Mutating an antibody Fv against the hydrogenase maturation factor HypA

The starting design is an antibody Fv, a paired VH and VL, that has no well-defined position when modelled with its target, the bacterial hydrogenase maturation factor HypA. All structures and effects on binding described here come from computation, and none has been measured.

The target sequence is: MHELSIAQGILDIIRDEAEKNSIERISAVRLKLGKLTAVEPSSLSFCFELITKGTLAEGARLEIETVPITGRCAQCGREFTLEDPFCNCPGCQGLKIDILTGREFYICEIETDD

The starting Fv is: VH: DVQLQESGPGLVKPSQSLSLTCSVTGYPITSNHDWNWIRQFPGNKLEWMGYISGGGRTRYNPSLKNRVSITRDTSKNQFFLKLNSVTAEDTARYYCTRIYFAFDYWGQGTLVTVSA VL: DIVMTQSQKFMSTSVGDRVSITCKASQNVRDRLAWYQQKPGQSPKLLIYSASTRRTGVPDRFTGSGSGTDFTLTINNMKSEDLADYFCQQSRGHPYTFGAGTKLELK

The predicted pose of the binder on its target:
């Protein structure tokens, strides 16, 4: 399962950070997840709960902040939210859109018991 | 939609235990959220008491000096507060709530008075 | 414990005004700051989380700002329905803690 591999990667990062900082128990993890990643938040949360059993992150809350797709028209410079990365500029109908957000995939914060 | 509802006795005698139930509908308490008890004193001060996670782990406010325990019954989708050795200073409105990024759903609260 | 201080216990205001409610944390809480509105006889209602993100359904006239230790809730074009108590709350550290509240009143 795609989300299962991603959840394992998140746990690996958490373990590395915990080792560096002598953290024994994790209570929450905040993740930024761009809509362009096509990762389903509920599926990822389920996978994370499954793989963290028996680890320092067992029972930890996975807080997923989704980031909308935004872009800037290369022709007129307007910035707007996209539902689809292939849409035209709503102002000038330009075809070339520079994607500004929506590709994010990283851990913002780790909450510890300590 | 998620709904939380507190229930339990409104009057408790000093030195006894306060016990409350939170009934949750619209969302399983085993999901990726922490299920909390918060109380509000006369004068409006809010105090976080503790939580039970979706996985069953608990965490408590140290100010309660081990008097608090939070448990659950996943088959009834309920979680519970027990506060031992109460005094008049424990008189408050008790809320159950859940946290994700913040406390997004609250019960309506139940008033508990500690009096002889 | 991280102490959350709302220095104004009461604020007098008028409909149409811009109102700013402040909250100061005793330690850096990054953006782990929420604002709640509470009307008489009701439970607290979440307005803002992560310092500046409005909960779905909260009017645009409510804005949150700040990070670290100094935070502000701003109400633009204050309406009579906005008369309430407002609480800040941090979730950076345990125990989670609240400010003492700020009550908005009419002049």
């Amino acid at each position: 399962m795609h989300e299962l591999s991603i959840a394992q990667g998140i746990l690996d990062i958490i373990r590395d950070e915990a080792e560096k900082n002598s953290i024994e128990r994790i209570s929450a993890v905040r993740l930024k997840l761009g809509k362009l990643t096509a990762v389903e938040p509920s599926s990822l949360s389920f996978c994370f709960e499954l793989i963290t059993k028996g680890t320092l992150a067992e029972g930890a809350r996975l807080e997923i902040e989704t980031v909308p797709i935004t872009g800037r028209c290369a022709q007129c410079g307007r910035e707007f939210t996209l539902e689809d990365p292939f849409c035209n500029c709503p102002g000038c109908q330009g075809l070339k859109i520079d994607i500004l957000t929506g590709r994010e995939f990283y851990i913002c914060e780790i909450e510890t018991d300590d | 939609d998620v709904q939380l509802q507190e229930s339990g006795p409104g009057l408790v005698k000093p030195s006894q235990s306060l016990s409350l139930t939170c009934s949750v509908t619209g969302y399983p308490i085993t999901s990726n959220h922490d299920w909390n008890w918060i109380r509000q004193f006369p004068g409006n001060k809010l105090e976080w008491m503790g939580y039970i996670s979706g996985g069953g782990r608990t965490r408590y406010n140290p100010s309660l000096k081990n008097r608090v325990s939070i448990t659950r019954d996943t088959s009834k989708n309920q979680f519970f507060l027990k506060l031992n050795s109460v005094t008049a200073e424990d008189t408050a409105r008790y809320y159950c709530t859940r946290i994700y990024f913040a406390f997004d759903y609250w019960g309506q609260g139940t008033l508990v008075t500690v009096s002889a | 414990d991280i102490v959350m201080t709302q220095s104004q216990k009461f604020m007098s205001t008028s409909v149409g005004d811009r109102v700013s409610i402040t909250c100061k944390a005793s330690q850096n809480v990054r953006d782990r700051l929420a604002w709640y509105q509470q009307k008489p006889g009701q439970s607290p209602k979440l307005l803002i989380y992560s310092a500046s993100t409005r909960r779905t359904g909260v009017p645009d006239r409510f804005t949150g700002s700040g990070s670290g230790t100094d935070f502000t809730l701003t109400i633009n074009n204050m309406k009579s329905e906005d008369l309430a108590d407002y609480f800040c709350q941090q979730s950076r550290g345990h125990p989670y803690t609240f400010g003492a509240g700020t009550k908005l009143e009419l002049k």

Residues are numbered sequentially along each chain, not by an antibody scheme. Antibody residues are labelled VH or VL, and unlabelled residues belong to HypA. Each mutant is made from, and compared with, the best design so far, called the incumbent.

VH Y100V, in CDR-H3, is predicted to weaken binding. A large aromatic side chain gives way to a small branched one, but neither version settles into a reliable pose, so no contact can explain the difference. The starting design remains the incumbent.

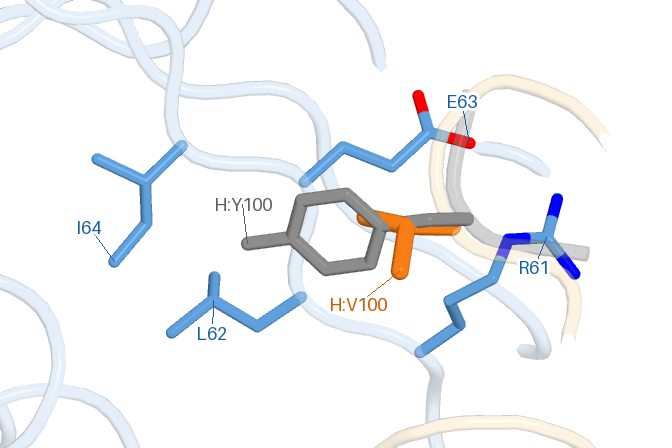
VH Y100V near HypA Arg61 to Ile64, with the old side chain in gray, the new one in orange and target residues in blue. Dashes in these pictures mark polar contacts in a single prediction; the description keeps to bonds found in a majority of the models.

VH I99L, also in CDR-H3, is predicted to strengthen binding. The Fv now takes up a defined position, with VH Leu99 resting against Arg61 on a HypA strand. Leucine is the same size as isoleucine but branches farther from the backbone, which may suit the hydrocarbon stem of the arginine. This mutant becomes the incumbent.

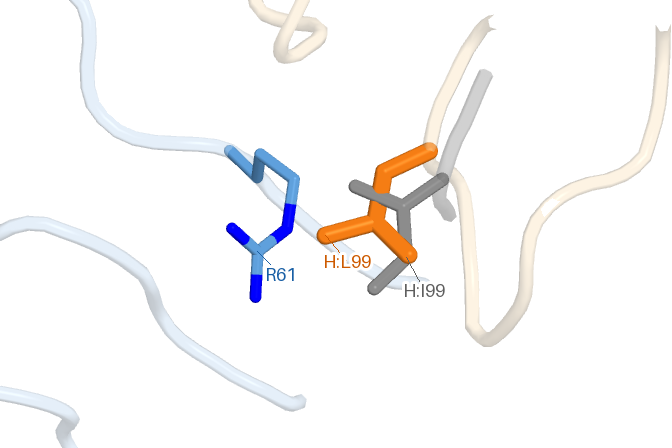
VH I99L beside HypA Arg61.

For VH S53N, in CDR-H2, the predicted effect is strongly positive. The serine only grazes Gly59 in a HypA loop, whereas the asparagine lies against it and hydrogen-bonds to its backbone. Glycine leaves the main chain accessible, and the longer amide side chain apparently has the reach to use it. The mutation is carried forward.

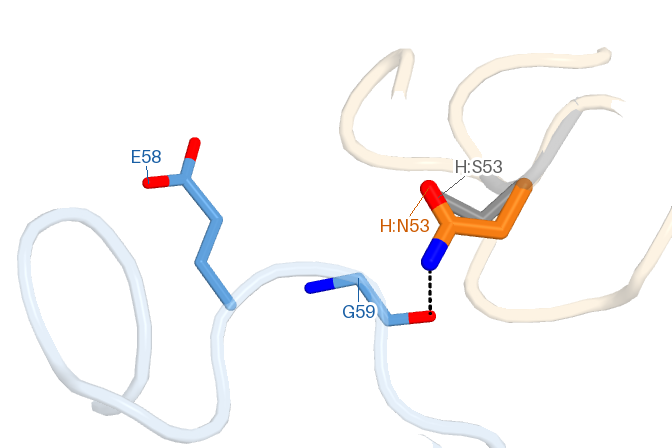
VH S53N with HypA Glu58 and Gly59.

VL A51T, in CDR-L2, is computed to be neutral. Neither alanine nor threonine keeps up any contact with HypA, so the added hydroxyl and methyl groups have nothing on the target to work with. The incumbent stands.

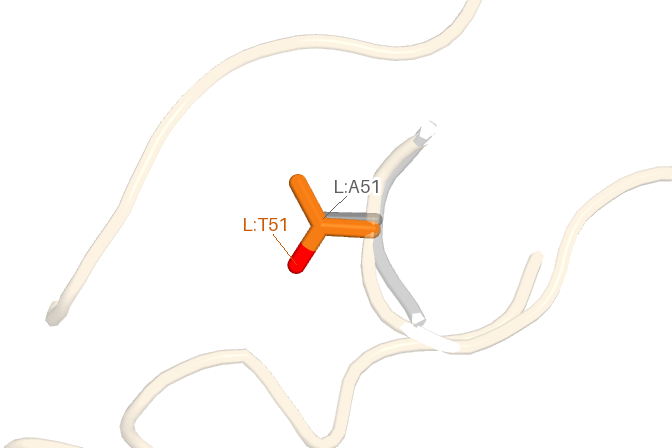
VL A51T, with no HypA residue close enough to be drawn.

The double mutant VH N32Y/L99E is far less likely to bind, by the model. In the incumbent, VH Asn32 of CDR-H1 nestles against Glu49, Gly59 and Ala60. Its backbone hydrogen-bonds to Glu49, on a helix, and its side chain to the backbone of Ala60. VH Leu99 meanwhile lies on Arg61. The mutant has no dependable pose. Tyrosine may be too bulky, and glutamate may be a poor substitute for a nonpolar contact even beside an arginine, but this pair cannot separate the two effects. Both mutations are dropped.

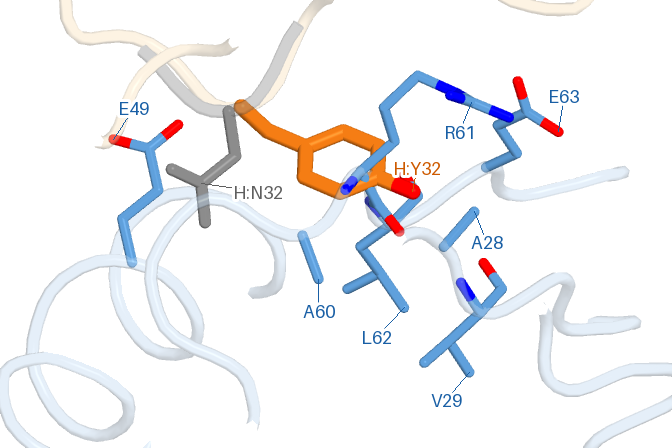
VH N32Y overlaid on the incumbent's pose, among HypA residues including Glu49, Ala60 and Arg61.

VH S31H/D34Y, both in CDR-H1, is computed to be highly unfavorable. VH Ser31 makes only glancing contact with Glu49, but VH Asp34 sits against Arg61 and forms a salt bridge with it. With both replaced, the Fv again loses its defined position. Removal of the charge pair is a plausible cause, although the histidine may contribute. The incumbent is unchanged.

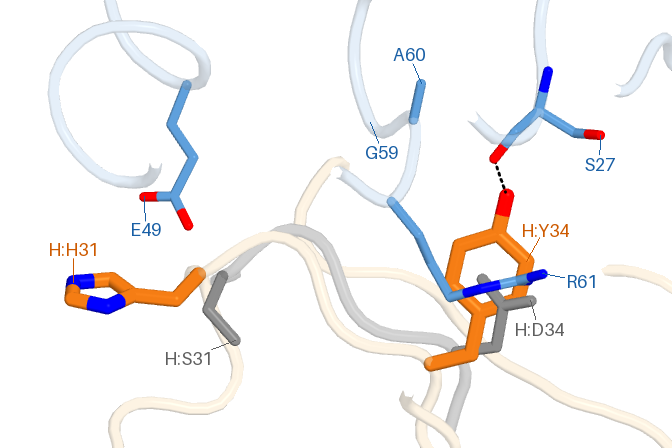
VH S31H/D34Y near HypA Glu49, Gly59, Ala60 and Arg61.

VH S31Y/R57K is predicted to be harmful. VH Tyr31 gives up the serine's light touch on Glu49 and finds no lasting partner. In CDR-H2, VH Arg57 hydrogen-bonds to the backbones of Ile26 and Glu58 and forms a salt bridge with Asp113, while lying against the like-charged Arg25. Lysine keeps only the contact with Arg25. Elsewhere, the hydrogen bonds from VH Asn32 to Glu49 and from VH Tyr100 to Leu62 disappear. Arginine's broad guanidinium group can serve several acceptors at once, which probably matters here, but the accompanying tyrosine leaves the cause uncertain. Neither mutation is kept.

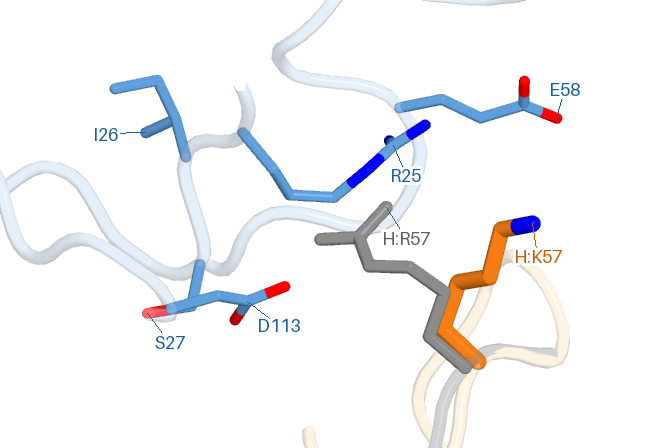
VH R57K with HypA Arg25, Ile26, Glu58 and Asp113.

For VH N32E, the predicted effect is negative. The glutamate lies against Ser45, Phe48, Glu49 and Arg61 and hydrogen-bonds to the backbone of Glu49, but the asparagine's contacts with Gly59 and Ala60 are gone. The longer, charged side chain seems unable to reproduce the amide's fit against that loop, and its new neighbors do not compensate. VH Asn32 stays.

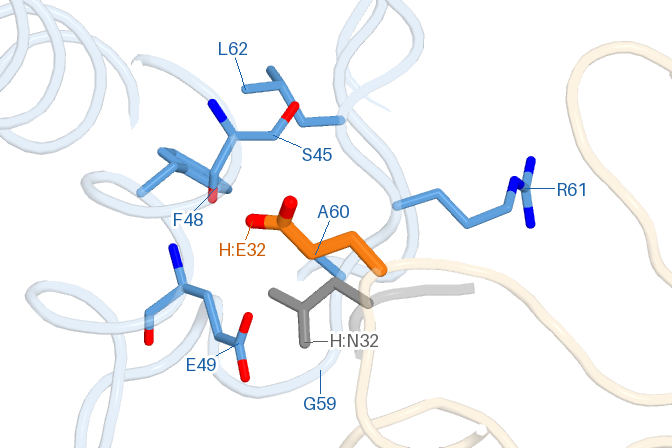
VH N32E among HypA Ser45, Phe48, Glu49 and Gly59 to Leu62.

Combining VH H33K with VL R32K is computed to be favorable. At VH position 33, in CDR-H1, lysine only brushes Arg61, as histidine did. In CDR-L1, VL Lys32 keeps the arginine's salt bridge with Glu109 and no longer presses against HypA Arg30, though the positive charges remain close. VL Asp31 also comes near the like-charged Glu109. Easing the contact between cations may help, but these changes do not clearly explain the gain, and neither mutation can be credited alone. The double mutant becomes the incumbent.

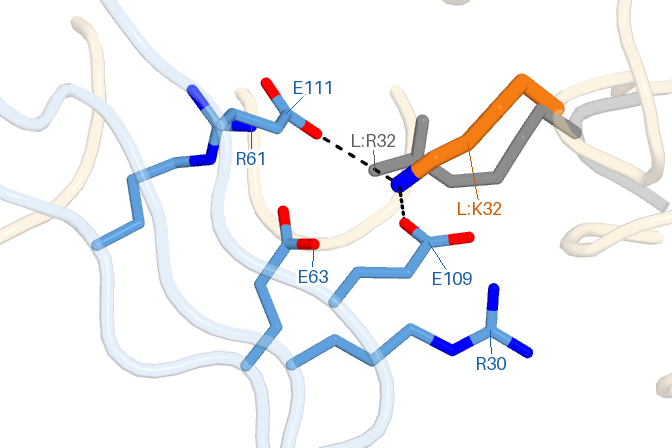
VL R32K with HypA Arg30, Arg61, Glu63, Glu109 and Glu111.

VL Y96D, in CDR-L3, is predicted to be harmless but no help. The tyrosine just reaches Arg61, and the shorter aspartate makes no persistent contact with HypA. An acid placed in the general vicinity of an arginine does not necessarily pair with it. The incumbent keeps its tyrosine.

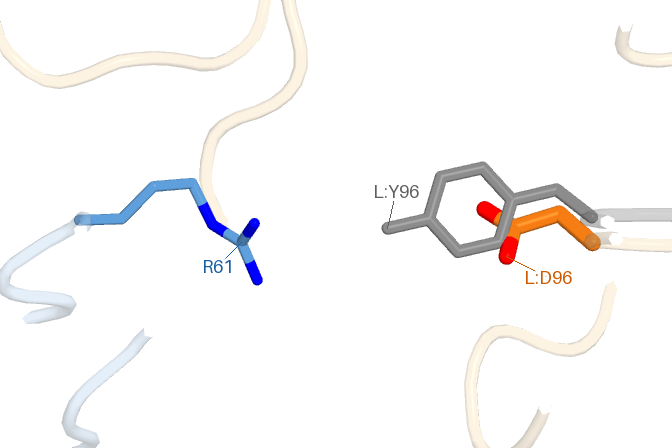
VL Y96D near HypA Arg61.

VH Y100R is predicted to weaken binding greatly. In the incumbent, VH Tyr100 lies on Glu63 and hydrogen-bonds to the backbones of Leu62 and Ile64. Arginine merely skims Glu63 and Ile64, forming no salt bridge despite its complementary charge. The strand appears to favor a rigid ring that holds a hydroxyl in place, since that group can both donate and accept hydrogen bonds. The mutant is set aside.

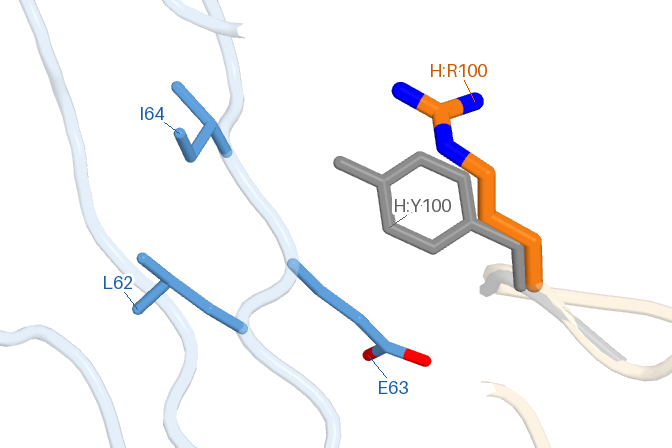
VH Y100R beside HypA Leu62, Glu63 and Ile64.

VH R59K, in CDR-H2, leaves predicted binding about the same. The arginine forms a salt bridge with Asp113 and a hydrogen bond to its backbone, whereas lysine has only a marginal contact with Asp114. VH Arg57 also loses its hydrogen bond to Ile26. The contacts do not explain why these losses cost so little, although interactions at a flexible, exposed chain end may be worth less than they appear. With no gain, VH Arg59 is retained.

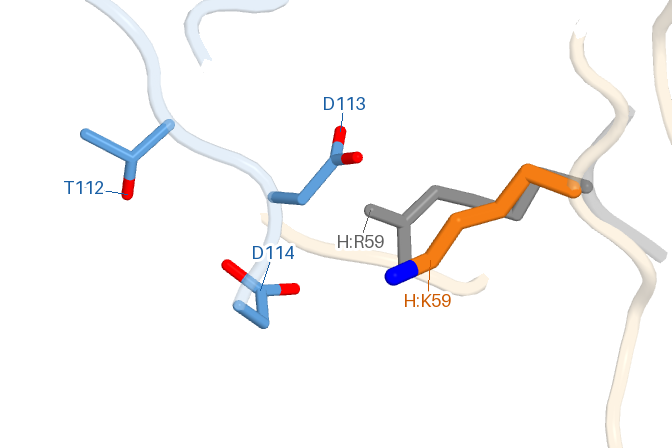
VH R59K with HypA Thr112, Asp113 and Asp114.

VH F101I, in CDR-H3, is less likely to bind, by the model. The phenylalanine spreads across Arg30, Glu63, Ile64 and Glu65, and its backbone hydrogen-bonds to Glu63. Isoleucine keeps only the packing against Glu63. Its neighbors adjust: VH Tyr100 gains a backbone hydrogen bond to Arg61 and contact with Leu62, and VL Lys32 pairs with Glu63. These additions fall short, suggesting that a broad, flat ring covers this surface better than a compact hydrophobic group. The incumbent holds.

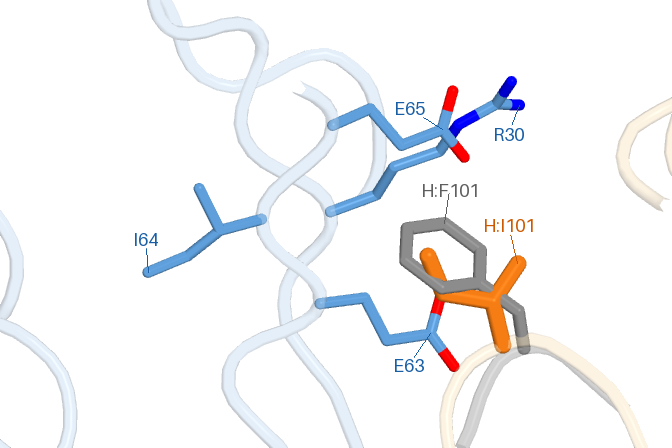
VH F101I with HypA Arg30, Glu63, Ile64 and Glu65.

For VH D34K, the predicted effect is strongly negative. The aspartate's salt bridge to Arg61 is removed, a positive charge takes its place, and the model can no longer position the Fv reliably. Repulsion is a reasonable inference, and this single mutation shows that changing VH position 34 alone can upset the pose. It is not adopted.

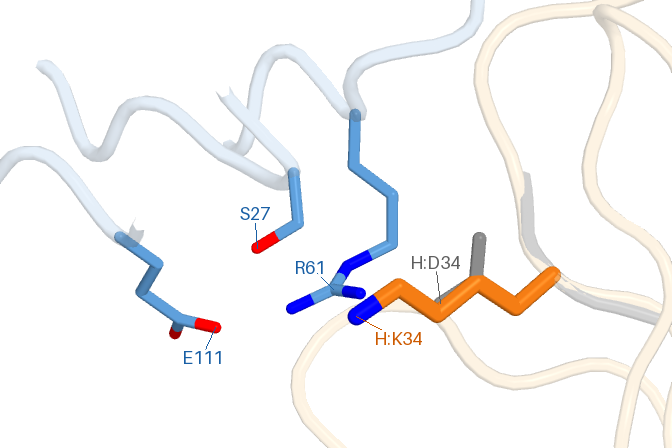
VH D34K overlaid on the incumbent's pose, with HypA Ser27, Arg61 and Glu111.

VH N32W is computed to be very unfavorable. The asparagine's hydrogen bonds and close fit among Glu49, Gly59 and Ala60 give way to a complex with no settled arrangement. Together with the glutamate and the tyrosine-containing mutant, this suggests a confined site between helix and loop that suits a small, neutral amide. The asparagine is kept.

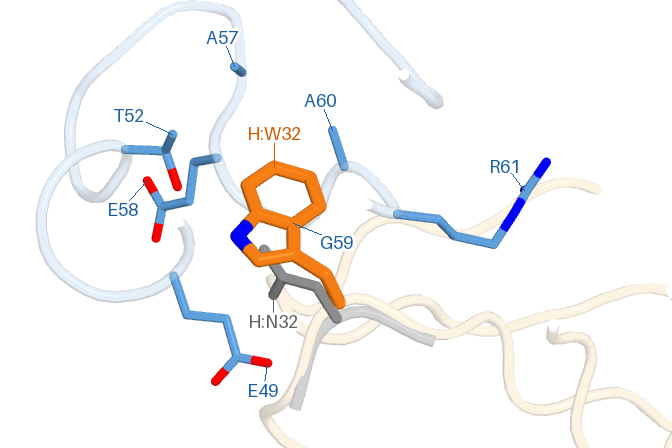
VH N32W overlaid on the incumbent's pose, with HypA Glu49, Thr52 and Ala57 to Arg61.

VH Y100W is predicted to be very harmful. Tryptophan lies against Leu62 and Glu63, and its backbone hydrogen-bonds to Arg61, but the tyrosine's bonds to the Leu62 and Ile64 backbones are lost. Although VL Lys32 gains a salt bridge with Glu63, VH Asn53 loses its hydrogen bond to Gly59, VH Arg59 its salt bridge with Asp113, and VH Phe101 its contact with Arg30. The larger ring seems to shift the whole interface. Aromatic character alone is therefore insufficient, and valine, arginine and tryptophan all lack tyrosine's precisely placed hydroxyl. The incumbent remains.

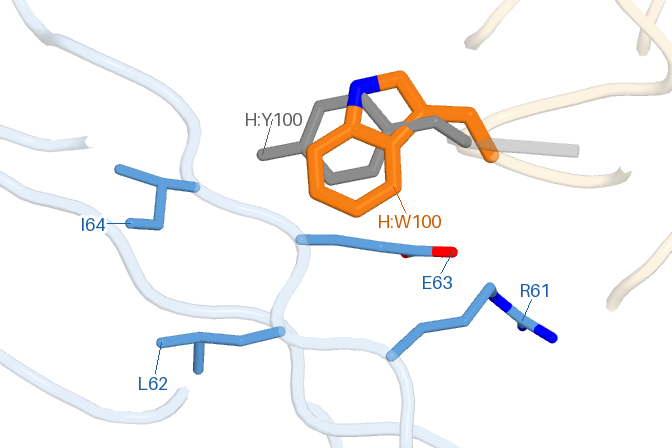
VH Y100W beside HypA Arg61 to Ile64.

VH D34P is far less likely to bind, by the model. Proline still touches Arg61 but cannot form the salt bridge. VH Leu99 also loses contact with Arg61, and VH Arg57 loses its hydrogen bonds to Ile26 and Glu58. Proline may distort the backbone, but the feature it shares with lysine and tyrosine here is the missing negative charge, which points to the salt bridge as an anchor. VH Asp34 is retained.

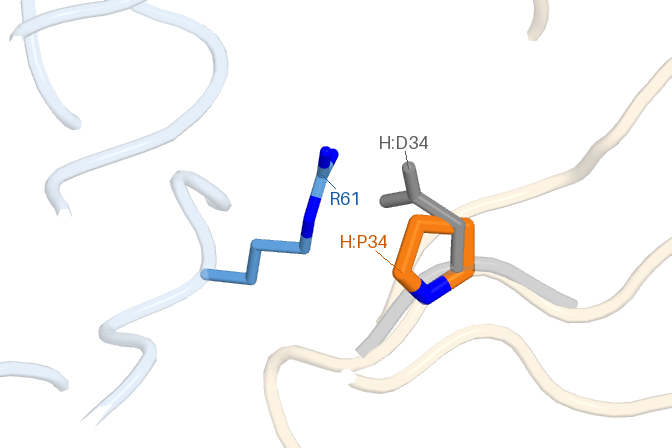
VH D34P beside HypA Arg61.

VL K32R/H94K is computed to make little difference. The restored VL Arg32 keeps the salt bridge with Glu109 and adds bridges to Glu63 and Glu111, but it also presses against HypA Arg30 and approaches Arg61. In CDR-L3, VL Lys94 brushes Ser27, Glu111 and Thr112, where histidine had no stable contact. Attraction and repulsion may roughly cancel on this patch of mixed charge, though the two mutations are not separated. Neither is carried forward.

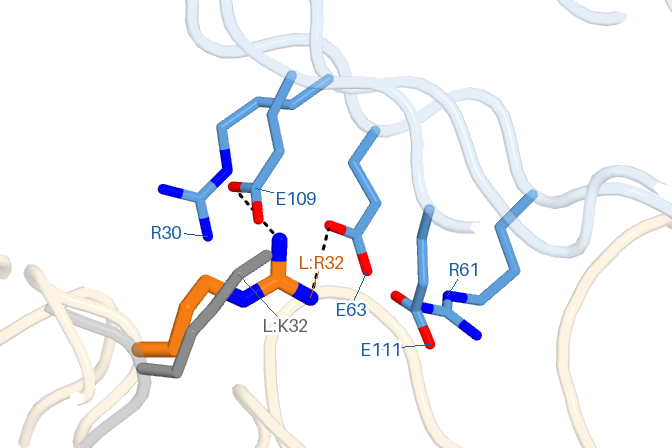
VL K32R with HypA Arg30, Arg61, Glu63, Glu109 and Glu111.

The best design overall carries VH H33K/S53N/I99L and VL R32K. It is predicted to bind far better than the starting Fv, and its modelled interface is well defined.

Its sequence is: VH: DVQLQESGPGLVKPSQSLSLTCSVTGYPITSNKDWNWIRQFPGNKLEWMGYINGGGRTRYNPSLKNRVSITRDTSKNQFFLKLNSVTAEDTARYYCTRLYFAFDYWGQGTLVTVSA VL: DIVMTQSQKFMSTSVGDRVSITCKASQNVRDKLAWYQQKPGQSPKLLIYSASTRRTGVPDRFTGSGSGTDFTLTINNMKSEDLADYFCQQSRGHPYTFGAGTKLELK

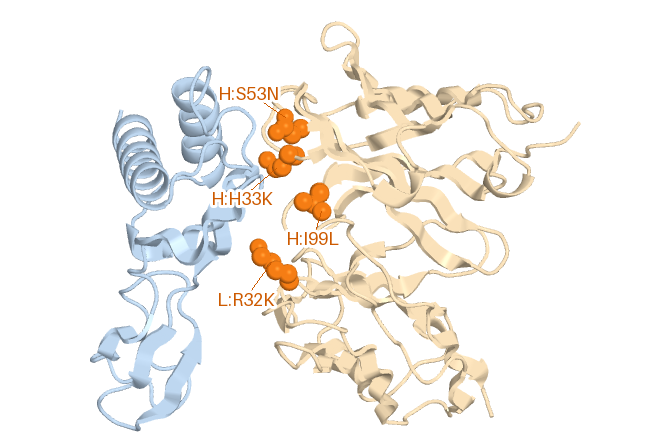
The final complex, with HypA in pale blue, the Fv in pale orange and the side chains that differ from the start as orange spheres.

The predictions favor a binder that follows HypA's loop and strand from Gly59 to Glu65 and satisfies its exposed backbone. Small amides suit the loop, with VH Asn32 between Glu49 and Ala60 and VH Asn53 at Gly59. Arg61 is best met by an acid, VH Asp34, together with a nonpolar neighbor, VH Leu99. Along the strand, the model prefers tyrosine at VH position 100 for hydrogen bonding and the flat ring of VH Phe101 for coverage.

Around this core, arginine appears useful at VH position 57, on the evidence of a double mutant, while VH position 59 tolerates lysine. VL Arg30 and VL Lys32 pair with Glu109, and VL Asp31 with HypA Arg30, but additional salt bridges in this area come with no clear predicted gain. The changes to avoid, by the model, are a larger or charged side chain at VH position 32, loss of the acid at VH position 34, and replacement of either CDR-H3 aromatic residue on the strength of charge or hydrophobicity alone.